# Designing a minibinder for a bifunctional nuclease family protein

The starting design is a 77-residue minibinder that lays a four-stranded sheet and neighbouring loops against its target, a bifunctional nuclease family protein from a Chloroflexota bacterium. All structures and binding effects here are computed estimates, which only experiments could confirm.

Target sequence: MVRCVVESLRQHPDTKQNAVLLKDASGAVLPIMIGPDTASAIAGALTGNKSERPLTHDLLLSAFEKLGVRVARVGITGFVPFNDPKQTGGVFYATLYLERESERIEVDSRPSDAIALAVRTGAPIDVDDAIFAKSSVKPAV

Starting binder: QNLYDAVILKEGSKIAFMILGPNSEPDEEEMKRQEKRVLDYLKEQGKKIKKYEIRPLVIADEDGNNYVFYIFNAKLQ

In silico complex, binder last:
């Protein structure tokens, strides 16, 4: 697992597509393309601004708190290729690593939701070594 | 040249440009276009390039749509 932080959230000025950039200790950057609703949730958490629209992540964390559950870390842990021979690529999956007392609980998640929770809680973000190696960018040559 | 759409990463004399392309798969003509944009930009900035490469990087979003970034890596003199 590669430990990352959120470097930034970027919106393409022409297409309006959003990416969250994850950075490891070496300065390598993994771009994750995300939808506008979760982009807004991540942006609000990064700046400390309370967004009026995506209350879902706050509600989820309130439920965790009431149940005695904490977010220990999140991981970008899976890649499932498309079941279509005409398409390259696939879907990235995340895992929420939750704890209740000594109990360990894993929950499947979208990368965007996992990152939104991590930013809100201060939980570490990890990326699978193979996923990071395949898709990260670092100044090189 | 204007690289308003690029994400720029710097580490000492090394620099990388990440530029989102318009297609869902790598395109040689588009890659040549982006290569020229970056070379012209660096020339206008007065930078001399020791060596460089450009490559495509395919990233899927959470709905499975593919995006192509063109990654231009250079070592500056």
């Amino acid at each position: 697992m590669v430990r990352c932080v959120v470097e930034s959230l970027r919106q393409h000025p022409d297409t309006k597509q959003n990416a969250v950039l994850l950075k490891d200790a070496s300065g390598a950057v993994l771009p994750i393309m995300i939808g506008p609703d979760t982009a807004s949730a991540i942006a609000g958490a990064l700046t400390g601004n309370k967004s009026e629209r995506p209350l879902t992540h706050d509600l989820l964390l309130s439920a965790f708190e009431k149940l005695g559950v904490r977010v220990a870390r999140v991981g970008i842990t899976g890649f499932v290729p498309f079941n279509d021979p005409k398409q390259t690529g696939g879907v990235f999956y995340a895992t929420l690593y939750l704890e209740r007392e000594s109990e360990r609980i894993e929950v499947d998640s979208r990368p965007s939701d996992a990152i939104a929770l991590a930013v809100r809680t201060g939980a570490p973000i990890d990326v699978d070594d193979a996923i990071f190696a395949k898709s990260s960018v670092k100044p090189a040559v | 040249q204007n690289l308003y759409d690029a994400v720029i990463l710097k580490e000492g004399s090394k620099i990388a440009f990440m530029i989102l392309g318009p297609n869902s798969e790598p395109d040689e003509e588009e890659m040549k276009r982006q290569e020229k944009r970056v070379l012209d930009y660096l020339k206008e900035q007065g930078k001399k390039i020791k060596k460089y490469e450009i490559r495509p990087l395919v990233i899927a979003d959470e709905d499975g749509n593919n995006y192509v970034f063109y990654i231009f890596n250079a070592k500056l003199q």

The binder's Leu9, Met18, Ile59, Phe69 and Ile71 cover a nonpolar patch formed by the target's Val29, Pro31, Met33 and Val137. Around it, binder Glu62 hydrogen-bonds to target Ser112, and binder Asn73 to the backbone of target Ala140. Each candidate is compared with the baseline, the best design so far, which is initially the starting design.

## 1. E11D and E62Q

What happens when the binder's Glu11 is shortened and its Glu62 loses its charge?

Prediction: The candidate is a far poorer predicted binder. In the baseline, Glu11 on the first strand rests against target Pro139, while loop residue Glu62 meets target Arg110, Pro111 and Ser112. The candidate cannot be placed reliably, and this pairing does not show which substitution is responsible.

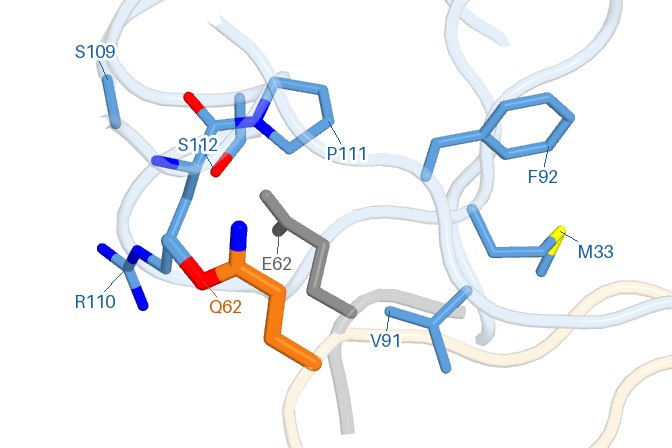
E62Q near the target's Arg110, Pro111 and Ser112, with the old side chain gray, the new one orange and target residues blue. The close-ups each come from a single predicted structure, whose polar contacts are dashed; the text goes by what most predictions agree on, which may be fewer bonds.

## 2. L3A

Does trimming Leu3, in the binder's opening loop, matter?

Prediction: A much poorer predicted binder results. Neither leucine nor alanine touches the target consistently. Binder Tyr4 loses its packing on target Pro13, and binder Leu20 gains target Met33. Leucine may help organize the loop, though the contacts leave the cause open.

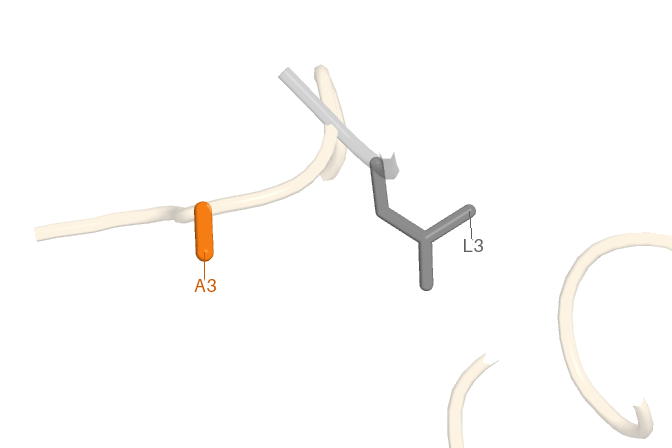
L3A, with the old binder overlaid on the new pose and no target residue near enough to draw.

## 3. K14M

Can uncharged methionine replace Lys14 on the binder's second strand?

Prediction: This is a far poorer predicted binder. Lysine lies against target Pro139, a contact that methionine might also offer, yet no dependable pose emerges. The positive charge may matter.

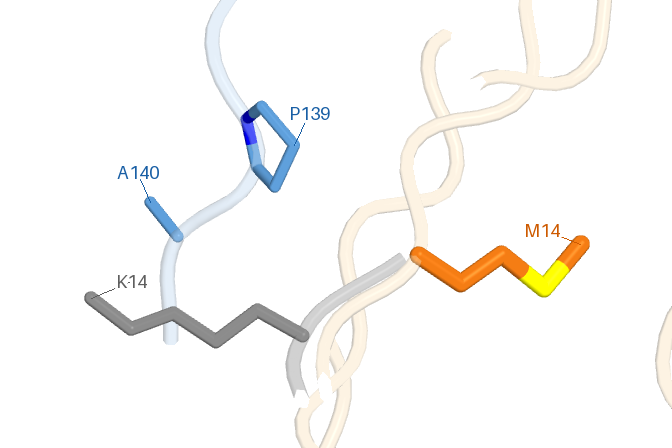
K14M beside target Pro139 and Ala140, with the candidate overlaid on the earlier pose.

## 4. E11S

How does a small, neutral serine fare at binder position 11?

Prediction: It makes a comparable predicted binder, and the baseline stays. Serine keeps the contact with target Pro139, while other binder residues pick up target Phe82, Thr88 and Phe92. Glutamate's length and charge appear dispensable.

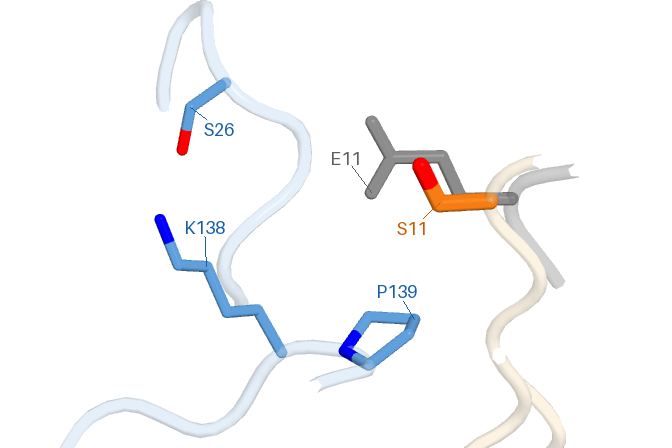
E11S near target Ser26, Lys138 and Pro139.

## 5. A6F

What does an aromatic ring do in place of the binder's loop residue Ala6?

Prediction: The substitution gives a poorer predicted binder. Like alanine, phenylalanine only grazes target Arg10, so the extra nonpolar bulk seems to find nowhere useful to sit.

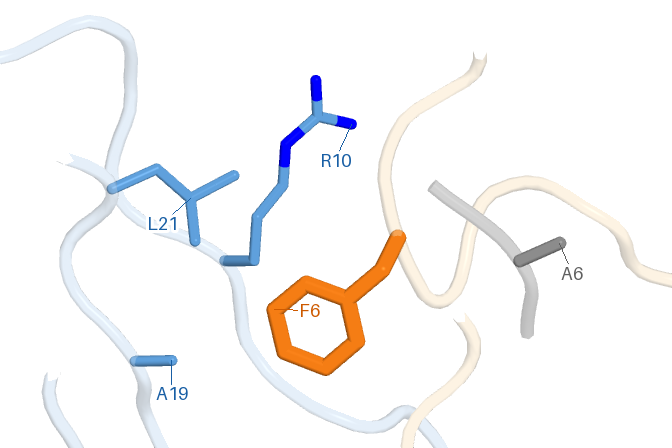
A6F near target Arg10, Ala19 and Leu21.

## 6. I59A and E62Q

What if Ile59, on the binder's third strand, shrinks to alanine while Glu62 becomes glutamine?

Prediction: The pair yields a far poorer predicted binder, with no reliable pose. Alanine has less surface to offer target Pro31, and glutamine lacks glutamate's charge beside target Arg110. E62Q features in both double substitutions so far, which raises suspicion but does not isolate its effect.

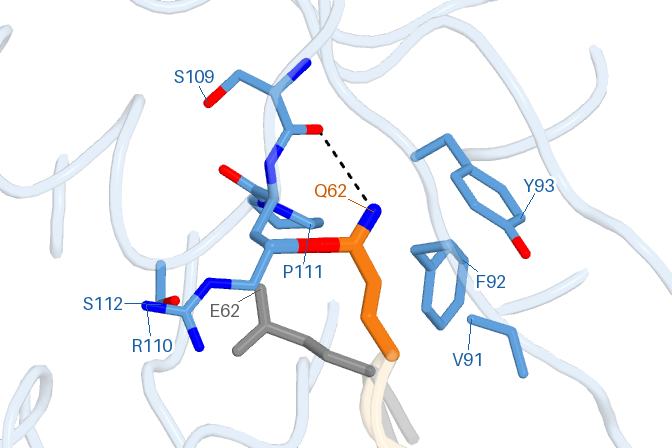
E62Q near target Phe92, Arg110, Pro111 and Ser112.

## 7. I71V

What comes of removing one carbon from Ile71 on the binder's fourth strand?

Prediction: The candidate is a better predicted binder, and I71V enters the baseline. Both side chains pack against target Val137. Valine keeps the branched shape that suits a strand and may fit more comfortably, although the contacts reveal no difference.

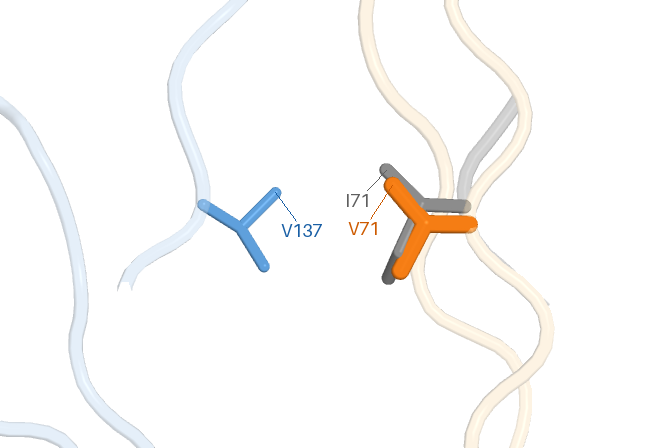
I71V beside target Val137.

## 8. L20Q

Would polar glutamine suit the place of Leu20 on the binder's second strand?

Prediction: It makes a much poorer predicted binder. Leucine packs against target His12 and Gln17; glutamine keeps the former and hydrogen-bonds to the latter. At target Arg10, binder Ala6 gains a backbone hydrogen bond while binder Val7 loses its packing. The new bonds apparently cannot make up for the loss of a nonpolar side chain.

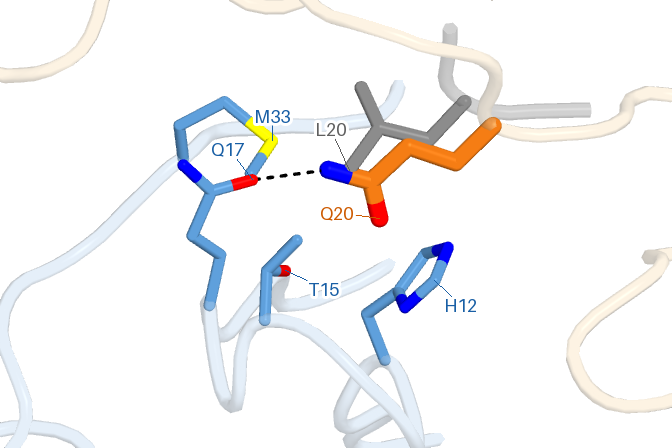
L20Q among target His12, Thr15, Gln17 and Met33.

## 9. E53Y

How does tyrosine do in place of Glu53 on the binder's third strand?

Prediction: The result is a far poorer predicted binder. Glutamate only brushes target Ala140 and Val141, yet with tyrosine the binder has no trustworthy placement. So faint a contact does not explain the drop.

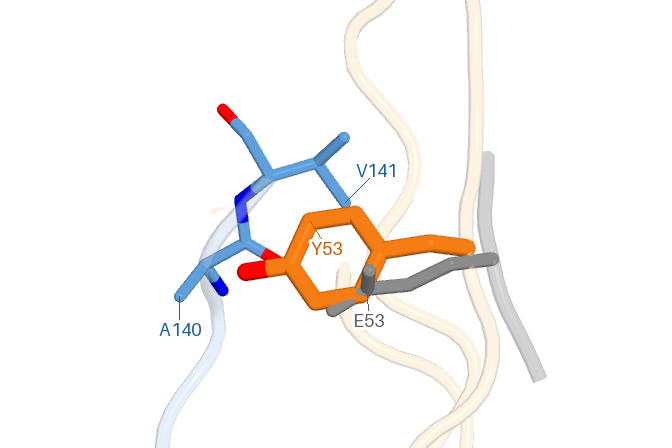
E53Y near target Ala140 and Val141, with the candidate overlaid on the earlier pose.

## 10. E11D

What does shortening the binder's Glu11 to aspartate do by itself?

Prediction: Alone, it makes a far poorer predicted binder. Glutamate lies against target Pro139, whereas the aspartate version has no reliable pose. Since serine is tolerated, shortness is unlikely to be the whole cause; a charge held close to the backbone may be the trouble.

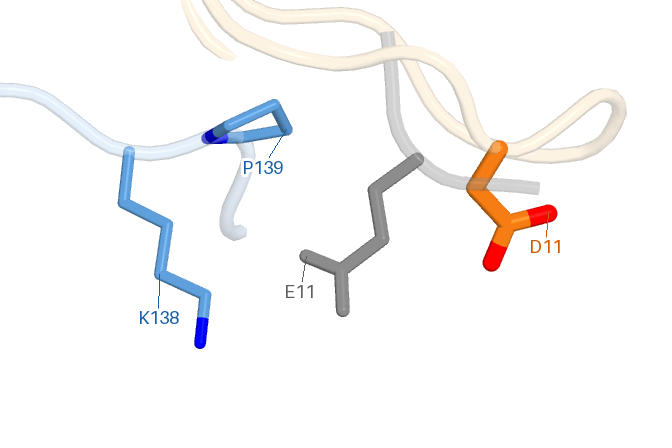
E11D near target Lys138 and Pro139, with the candidate overlaid on the earlier pose.

## 11. I59L

Is leucine interchangeable with its isomer at binder position 59?

Prediction: Leucine gives a much poorer predicted binder. In this baseline, Ile59 touches target Pro31, Met33 and Phe92, and leucine misses Met33. Binder Leu20 picks up Met33, while binder Tyr4 loses its hydrogen bond to target Asp14. The position of the branch seems to matter here.

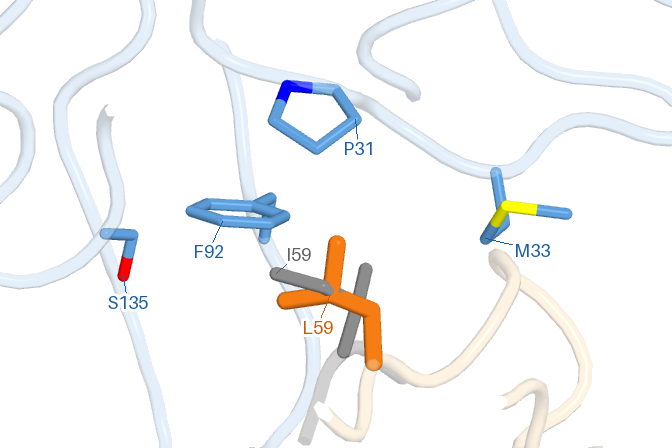
I59L among target Pro31, Met33, Phe92 and Ser135.

## 12. F69W

What follows from enlarging Phe69, on the binder's fourth strand, to tryptophan?

Prediction: A better predicted binder emerges, and F69W joins I71V in the baseline. Tryptophan keeps phenylalanine's contacts with target Pro31 and Met33 and extends to Ala19, plausibly covering the nonpolar patch more fully. Binder Leu20 also reaches Met33, and the backbone of binder Ala6 hydrogen-bonds to target Arg10.

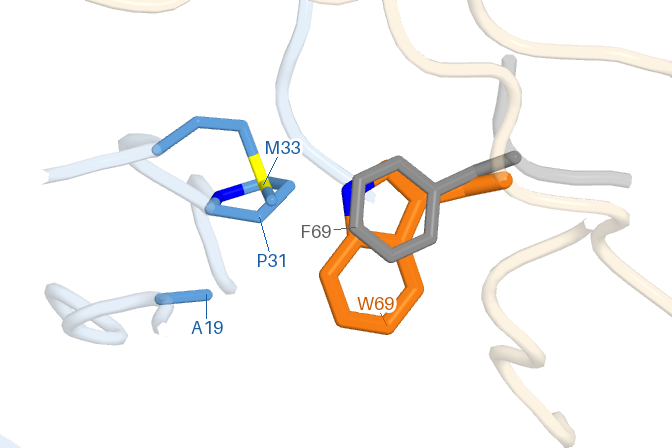
F69W against target Ala19, Pro31 and Met33.

## 13. E11D

How does aspartate at binder position 11 fare with Trp69 present?

Prediction: Again, it is a far poorer predicted binder. The contact with target Pro139 fades. Binder Glu62 gains a salt bridge to target Arg110 but stops packing on Ser112, and binder Ala60 forms a backbone hydrogen bond with target Gly90. These additions do not appear to offset the losses.

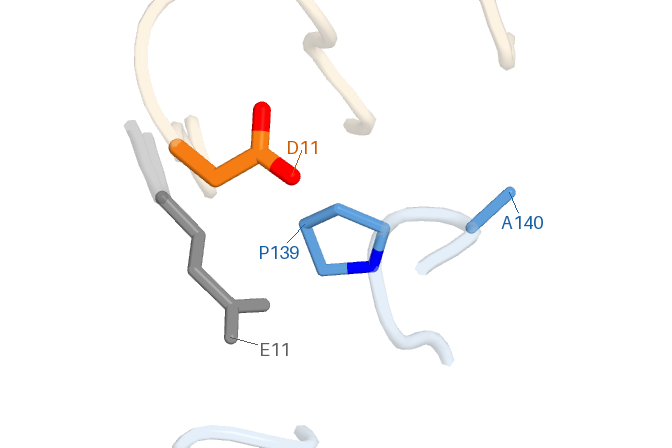
E11D near target Pro139 and Ala140.

## 14. I15V and Y67H

What if the binder takes valine for Ile15 on its second strand and histidine for Tyr67 on its fourth?

Prediction: Together they make a better predicted binder, and both are carried forward. Position 15 only skims target Pro139 either way. Histidine keeps tyrosine's packing on target Gln17 and Met33 and adds a hydrogen bond to Gln17, as does the backbone of binder Gly21. Binder Trp69 reaches target Leu21, while binder Asp5 leaves target Pro13. Histidine's polar ring plausibly suits Gln17, but neither substitution can be credited alone.

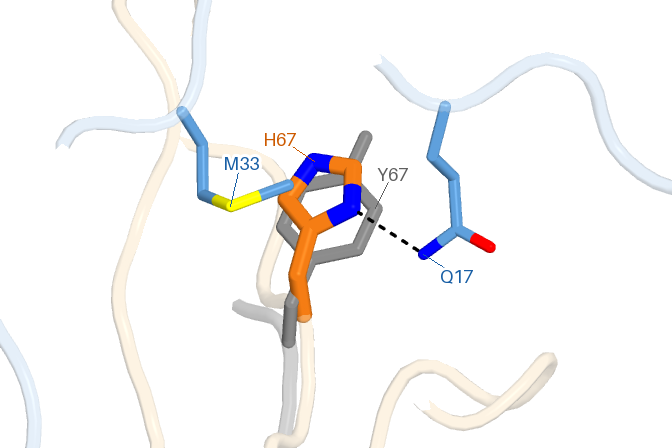
Y67H beside target Gln17 and Met33.

## 15. K75R

Does arginine in place of Lys75, on the binder's fourth strand, change anything?

Prediction: The candidate is about as good a predicted binder, so the baseline stands. Lysine hardly reaches target Val141, whereas arginine packs against it and hydrogen-bonds to its backbone. Contacts at this possibly mobile chain end may be worth little.

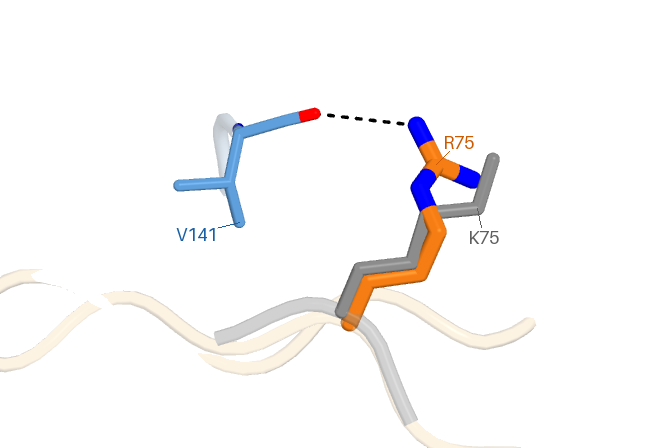
K75R beside target Val141.

## 16. Y4Q

What happens when the binder's loop residue Tyr4 becomes glutamine?

Prediction: It is neither a clearly better nor a clearly poorer predicted binder, and Tyr4 stays. Tyrosine rests on target Pro13, while glutamine gives that up and just grazes target Arg10. The ring's contact seems dispensable.

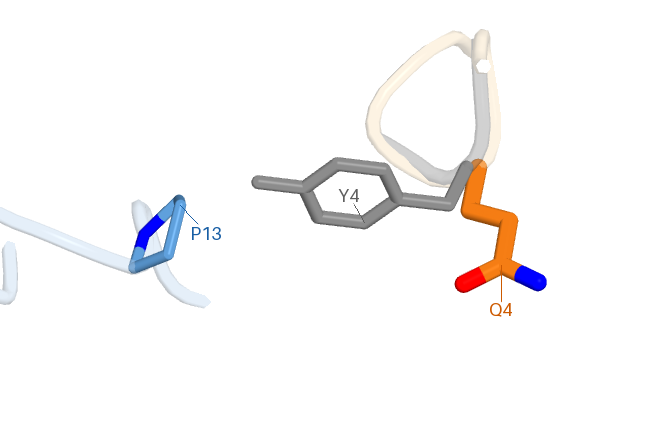
Y4Q near target Pro13.

## The final design

The best design is candidate 14, carrying I15V, Y67H, F69W and I71V. It is a far better predicted binder than the starting design, and its interface is modelled with confidence.

Final binder: QNLYDAVILKEGSKVAFMILGPNSEPDEEEMKRQEKRVLDYLKEQGKKIKKYEIRPLVIADEDGNNHVWYVFNAKLQ

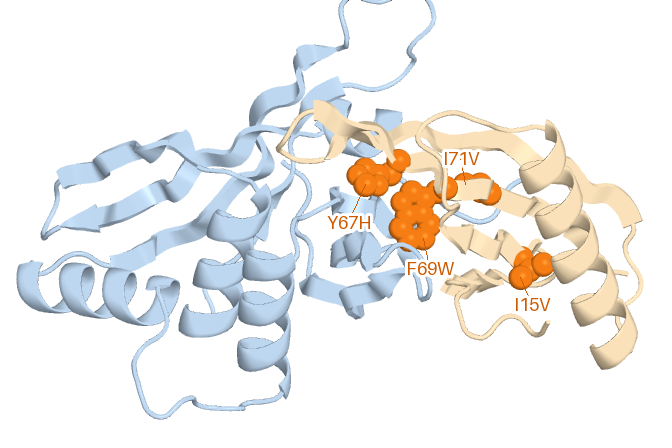
The final complex, with the target pale blue, the binder pale orange and side chains that differ from the start as orange spheres.

## What this target wants

The predictions favor closely fitted nonpolar side chains on the binder's sheet: tryptophan at 69 across target Ala19, Leu21, Pro31 and Met33, isoleucine at 59 against Met33, valine at 71 against Val137, and leucine at 20 beside His12 and Gln17. Binder Leu9 and Met18 complete this surface, though neither is varied here.

Around it, the favored design has binder His67 hydrogen-bonding to target Gln17 (tested only with Val15), Glu62 to target Ser112, and Asn73 to the backbone of target Ala140. Beside target Pro139, the predictions favor lysine at binder position 14 and glutamate or serine at 11.

They argue against aspartate at 11, methionine at 14, glutamine at 20 and leucine at 59 and, less conclusively, glutamine at 62. They also disfavor aromatic rings at 6 and 53 and trimming Leu3, although these positions have little or no target contact. An added hydrogen bond does not by itself ensure a better predicted binder.